Interviewer: The target is a PIN domain-containing protein from Rhodococcus: MPIRAVLDAPALTPPRVRDVLLALAEDALYRPYWSDGIVAEVERRLPAHMSRPARDFLFAELDTAFPEARVTWPATVLREVPYVSDPRDAHLTAVALFAQADVVVTTDVALARSLERSGVEPQTPDAFVAYVLDADPRRSVRVLHRMARRRWLRPGEELADAALRARLAAWARAALGDNSADLLAADPP

The starting minibinder is: SRELLRLREKFDRLKDKLFRKVEELKKAEGRGDEKEAEKLEKEIDETFKKMIETYHEILRVGREES

Backbone model:
Amino acid sequence: MPIRAVLDAPALTPPRVRDVLLALAEDALYRPYWSDGIVAEVERRLPAHMSRPARDFLFAELDTAFPEARVTWPATVLREVPYVSDPRDAHLTAVALFAQADVVVTTDVALARSLERSGVEPQTPDAFVAYVLDADPRRSVRVLHRMARRRWLRPGEELADAALRARLAAWARAALGDNSADLLAADPP
Amino acid sequence: SRELLRLREKFDRLKDKLFRKVEELKKAEGRGDEKEAEKLEKEIDETFKKMIETYHEILRVGREES
Repeated sequence: MPIRAVLDAPALTPPRVRDVLLALAEDALYRPYWSDGIVAEVERRLPAHMSRPARDFLFAELDTAFPEARVTWPATVLREVPYVSDPRDAHLTAVALFAQADVVVTTDVALARSLERSGVEPQTPDAFVAYVLDADPRRSVRVLHRMARRRWLRPGEELADAALRARLAAWARAALGDNSADLLAADPP
Repeated sequence: SRELLRLREKFDRLKDKLFRKVEELKKAEGRGDEKEAEKLEKEIDETFKKMIETYHEILRVGREES
């Protein structure tokens, strides 16, 4: 049974972190969840120069690829959601409880602290991506290599698998952390 | 386990009931039926409290069985 993870807005906003998280989810290596509030925060964080059509296309792609990821909850219960220290996070915790999520992907220490004893584990993007990589290394690496060849290489650019592996690991070390980078640098068993 | 399955099914039934009452609330608000809307808001709150109680029971039983 694949792990269920809520992705917070900082995890979904950087384009390459988003590419990695969504490529893994698209191949069903985990099930992603988010709220309307998370989507709204991502929209507020997008570059000011990004066109309205480009913004609309991004969110349409998310809904098309992940029709079950956007979990709804009744606004009238928002104030009753447990495990909430900052009311601005209530929507995220509501999604986690309503979807019975295993993980919330976040670097927010205060949010992580509020989730103690909730049954929902906070994990950084590095820890979470490393967990997915470690659970199914061959499939995960294949998925990420395919995604990177399609989305991260220049037109006409070709890299051998070893060179792509090194590039992904270097990116991960800078953008995620050592746990993911070490797994991406290794040859899968 | 049978107990975890029973609790998860109860949680799902309460979730379905909650969303049905939310749809009823939207309809009552749309027609200006303030008394029905207030009644439904209270029923939604009670249903959500039962959902959270069931959620906690799932956590408790899962710890005992693992």

Designer: All structures and binding effects here are predictions from modelled interfaces, not measurements.

Interviewer: What do R8D, F11Q and I44Y do to the binder?

Designer: They are predicted to be very harmful. In the starting design, our reference, Arg8 hydrogen-bonds to the target's Gln100, Phe11 packs against it, and Ile44 grazes target Thr76 and Val77. The variant has no reliable pose, so lost Gln100 contacts are only a possible cause.

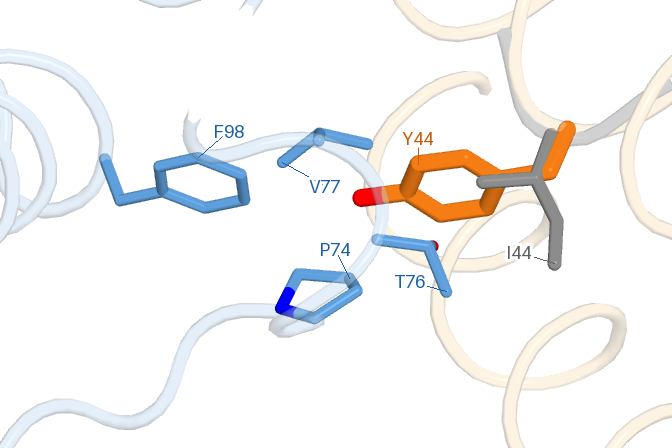
I44Y overlaid on the reference pose near target Thr76 and Val77, with the old side chain gray, the new one orange and target residues blue. In every panel, a dashed line is a polar contact in that particular model; the text counts only contacts that most of the models share.

Interviewer: What about I44A and H56E?

Designer: The pair is predicted to be harmless, with no real gain, so the reference stays. Ala44 still brushes target Val77. Glu56 keeps the histidine's hydrogen bond to target Tyr83 without its packing, suggesting that ring is dispensable here.

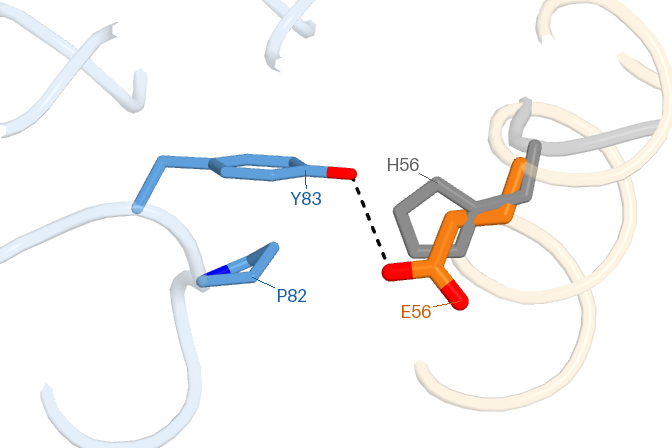
H56E beside target Pro82 and Tyr83.

Interviewer: And F19R with L25Y?

Designer: That variant is predicted to be severely harmful and has no dependable pose. In the reference, Phe19 on the first helix lies against target Thr72, Trp73 and Phe98, while Leu25 makes no lasting contact. A charge may suit that largely nonpolar patch poorly.

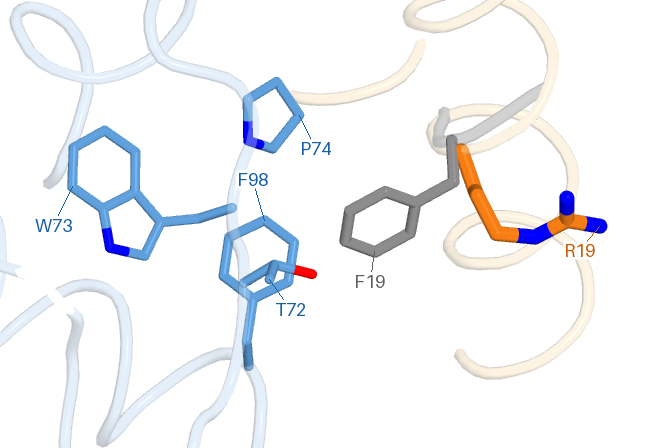
F19R overlaid on the reference pose near target Thr72, Trp73 and Phe98.

Interviewer: How do I44T and D45H fare?

Designer: They are predicted to be harmless, and the reference stands. Thr44 remains peripheral. His45 replaces an aspartate close to the target's similarly negative Glu80, and hydrogen-bonds to Glu80 and the Thr76 backbone. Binder Tyr55 loses packing on target Ser118, though, and the new bonds bring no net benefit.

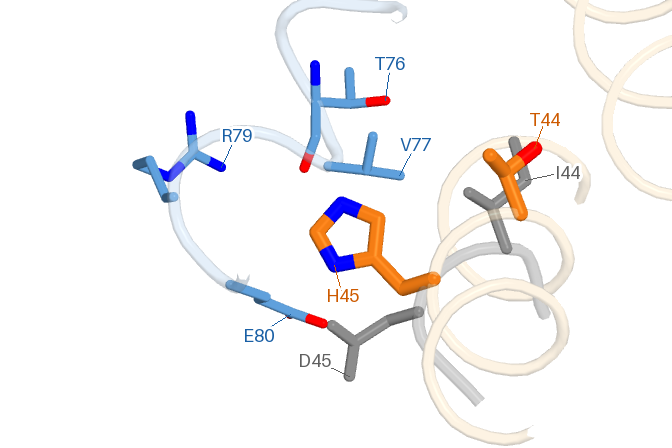
D45H and I44T near target Thr76, Val77 and Glu80.

Interviewer: What happens with D45Q and F48Y?

Designer: Again the change is predicted to be harmless, leaving the reference in place. Gln45 removes the like charge but hardly reaches the target. Tyr48, on the second helix, retains phenylalanine's packing on target Val77, Glu80 and Phe98, trading Val81 contact for a hydrogen bond to the Glu80 backbone.

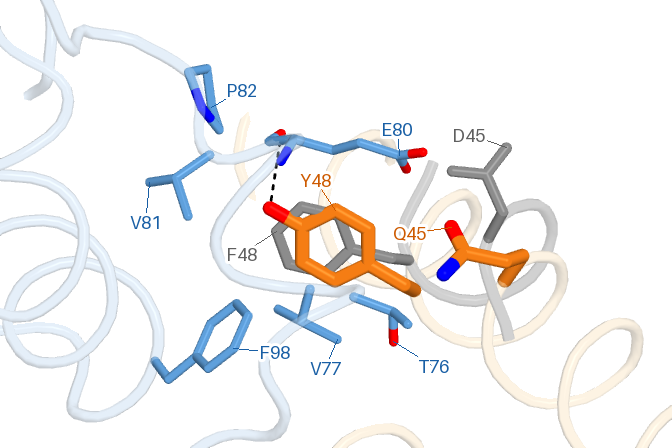
F48Y and D45Q near target Val77, Glu80, Val81 and Phe98.

Interviewer: What about Y55D and L59V?

Designer: Together they are predicted to be helpful, and this variant becomes the reference. Asp55 keeps tyrosine's contact with target Leu97, but leaves Ser118 and hydrogen-bonds to Gln100. Val59 touches Ser118 as well as Gly119, which leucine already reached. Elsewhere, binder Phe11 and Phe48 gain Leu97 contact, Arg63 bonds to the Ser118 backbone, and Asp45 no longer sits near Glu80. Smaller side chains may let the helices settle differently, though neither mutation can be credited alone.

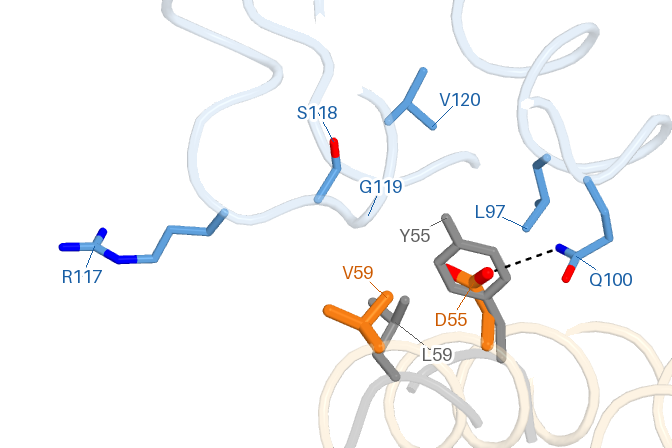
Y55D and L59V near target Leu97, Gln100, Ser118 and Gly119.

Interviewer: And L5I, F19W and D55Y on that reference?

Designer: This combination is predicted to be harmful. Position 5 stays off the target. Trp19 keeps target Trp73 and Pro74, but exchanges Phe98 for Thr72. Tyr55 gives up the Gln100 bond and returns to the Ser118 backbone, while binder Arg63 loses its bond there and Phe48 loses Leu97. Undoing those gains may explain the decline.

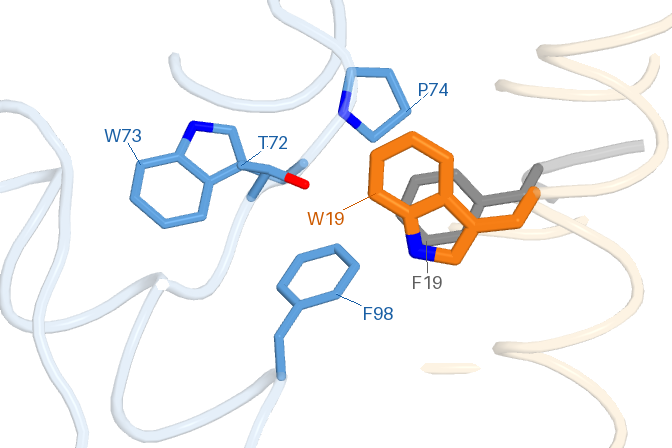
F19W near target Thr72, Trp73, Pro74 and Phe98.

Interviewer: How about I44V with F48L?

Designer: They are predicted to be strongly harmful. Val44 loses an already faint contact. Leu48 holds target Val77 and Glu80 but misses Val81, Leu97 and Phe98, and binder Asp45 is near Glu80 again. In this setting, the smaller side chain may leave a hydrophobic gap.

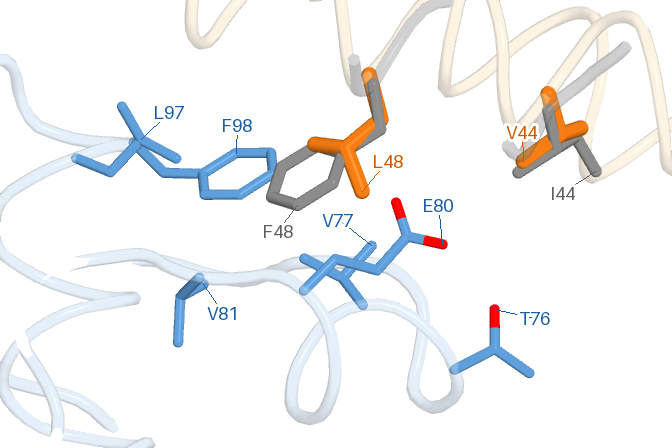
F48L and I44V near target Val77, Val81, Leu97 and Phe98.

Interviewer: And F48L with V59L?

Designer: That too is predicted to be very harmful. Leu48 sheds the same packing, and Leu59 shifts from target Ser118 toward Val120. Binder Asp12 gains a bond to Gln100, but Lys15, Asp55 and Arg63 lose their hydrogen bonds. Like charges also meet: binder Arg8 with target Arg4, and Asp45 with Glu80.

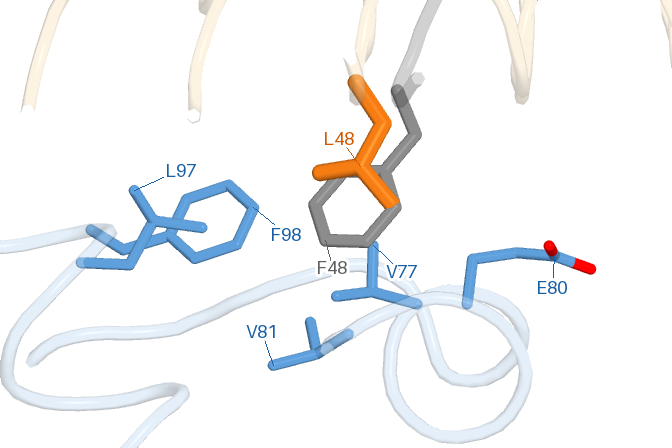
F48L near target Val77, Glu80, Leu97 and Phe98.

Interviewer: What do L18M and M51H do?

Designer: The prediction is that they are highly harmful. In the reference, Leu18 and Met51 both rest on target Phe98, with Leu18 also against Pro74. Polar histidine may disrupt that greasy cluster, but without a credible pose this is only inference.

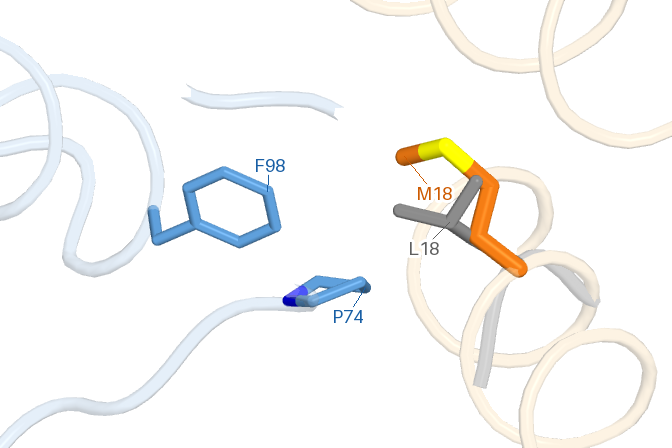
L18M overlaid on the reference pose near target Pro74 and Phe98.

Interviewer: What about I44L and I52A?

Designer: These are predicted to be very harmful, and no convincing pose emerges. The reference's Ile52 packs on target Pro82, which alanine may be too short to cover. Position 44 has tolerated other replacements, making I52A the likelier cause.

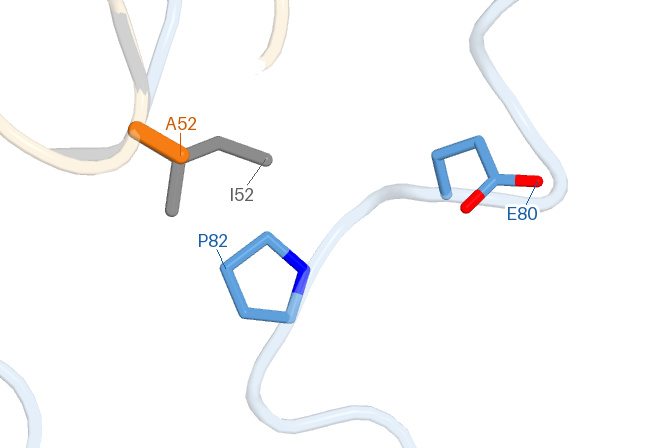
I52A overlaid on the reference pose near target Glu80 and Pro82.

Interviewer: And K15Q with I52V?

Designer: The pair is predicted to be severely harmful. Val52 still touches target Pro82. Gln15 still packs on Phe98 but lacks lysine's hydrogen bond to its backbone. Binder Arg8 also loses its Gln100 bond, and Asp45 approaches Glu80. These changes may not fully explain so large a drop.

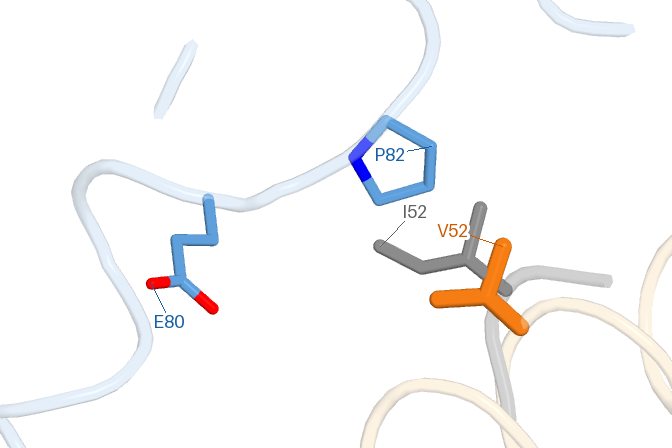
I52V near target Glu80 and Pro82.

Interviewer: How do M51F and D55T fare?

Designer: They are predicted to be very harmful, with no trustworthy pose. A rigid ring might crowd target Phe98 where flexible Met51 fits, or threonine might miss Asp55's bond to Gln100. The effects cannot be separated.

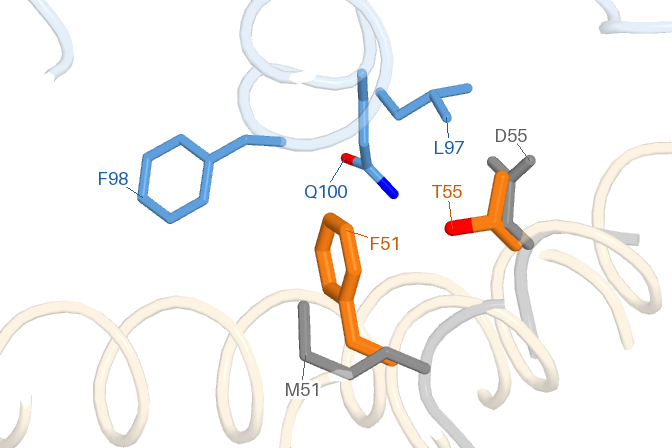
M51F and D55T overlaid on the reference pose near target Leu97, Phe98 and Gln100.

Interviewer: What about F19L and R63Q?

Designer: This variant is also predicted to be strongly harmful, and its placement is uncertain. It removes the aromatic ring against target Trp73, Pro74 and Phe98, along with the arginine that bonds to the Ser118 backbone. Either loss could matter.

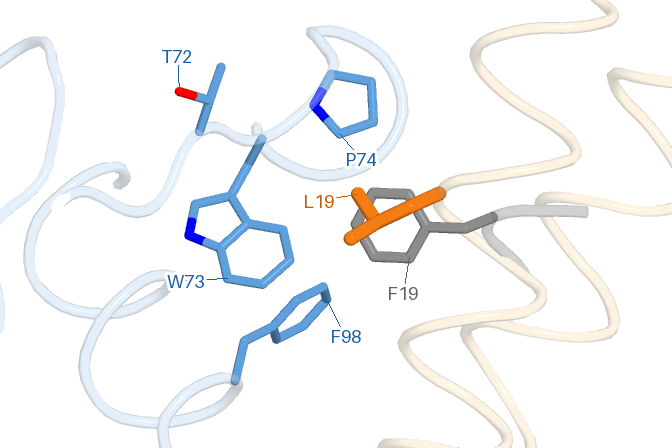
F19L overlaid on the reference pose near target Trp73, Pro74 and Phe98.

Interviewer: And F19W, F48L and D55Y together?

Designer: They are predicted to be helpful, giving a new reference. Trp19 keeps target Trp73 and Pro74 but leaves Phe98, and Leu48 retains only Val77. Tyr55 now packs on Ala96, Leu97, Gln100 and Ala101, bonding to the Ala101 backbone. Binder Arg8 gains a bond to the Gln100 backbone and packs on Arg4 despite their like charges, while Lys15 loses its backbone bond and Val59 loses its contacts.

Each mutation appeared earlier in a harmful variant, so context evidently matters. Perhaps the smaller Leu48 permits a shift that seats Tyr55 in this new site.

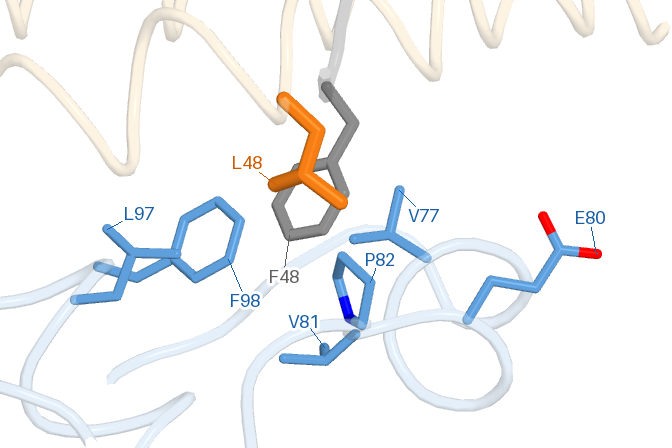
F48L near target Val77, Val81, Leu97 and Phe98.

Interviewer: Which design is best overall?

Designer: That one, which is predicted to bind far better than the start and has a confidently modelled interface. It carries F19W, F48L and L59V, with Tyr55 restored: SRELLRLREKFDRLKDKLWRKVEELKKAEGRGDEKEAEKLEKEIDETLKKMIETYHEIVRVGREES

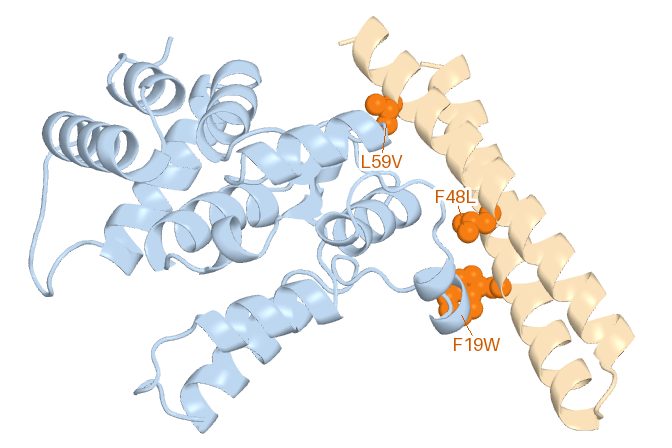
The final complex, with the target pale blue, the binder pale orange and side chains that differ from the start as orange spheres.

Interviewer: What does this target want from a binder?

Designer: The predictions favor hydrophobic cover for target Trp73, Pro74, Pro82, Leu97 and Phe98. On the binder, that means an aromatic ring at 19, with Phe11, Leu18, Val22, Met51 and Ile52 retained. Positions 48 and 55 are best chosen together: Phe48 works with Asp55, while Leu48 succeeds only alongside Tyr55 and Trp19. Both improved designs carry Val59.

Polar groups surround that core. In the best model, binder Arg8 and Asp12 hydrogen-bond to target Gln100, and Arg8 and Arg63 form salt bridges with Asp102 and Glu121. Positions 44, 45 and 56 tolerate some change without evident gain.

The predictions argue against a charge at 19, shrinking Ile52, replacing Met51 with a ring, or stripping the Gln100 contacts, though each warning comes from mutations made in combination.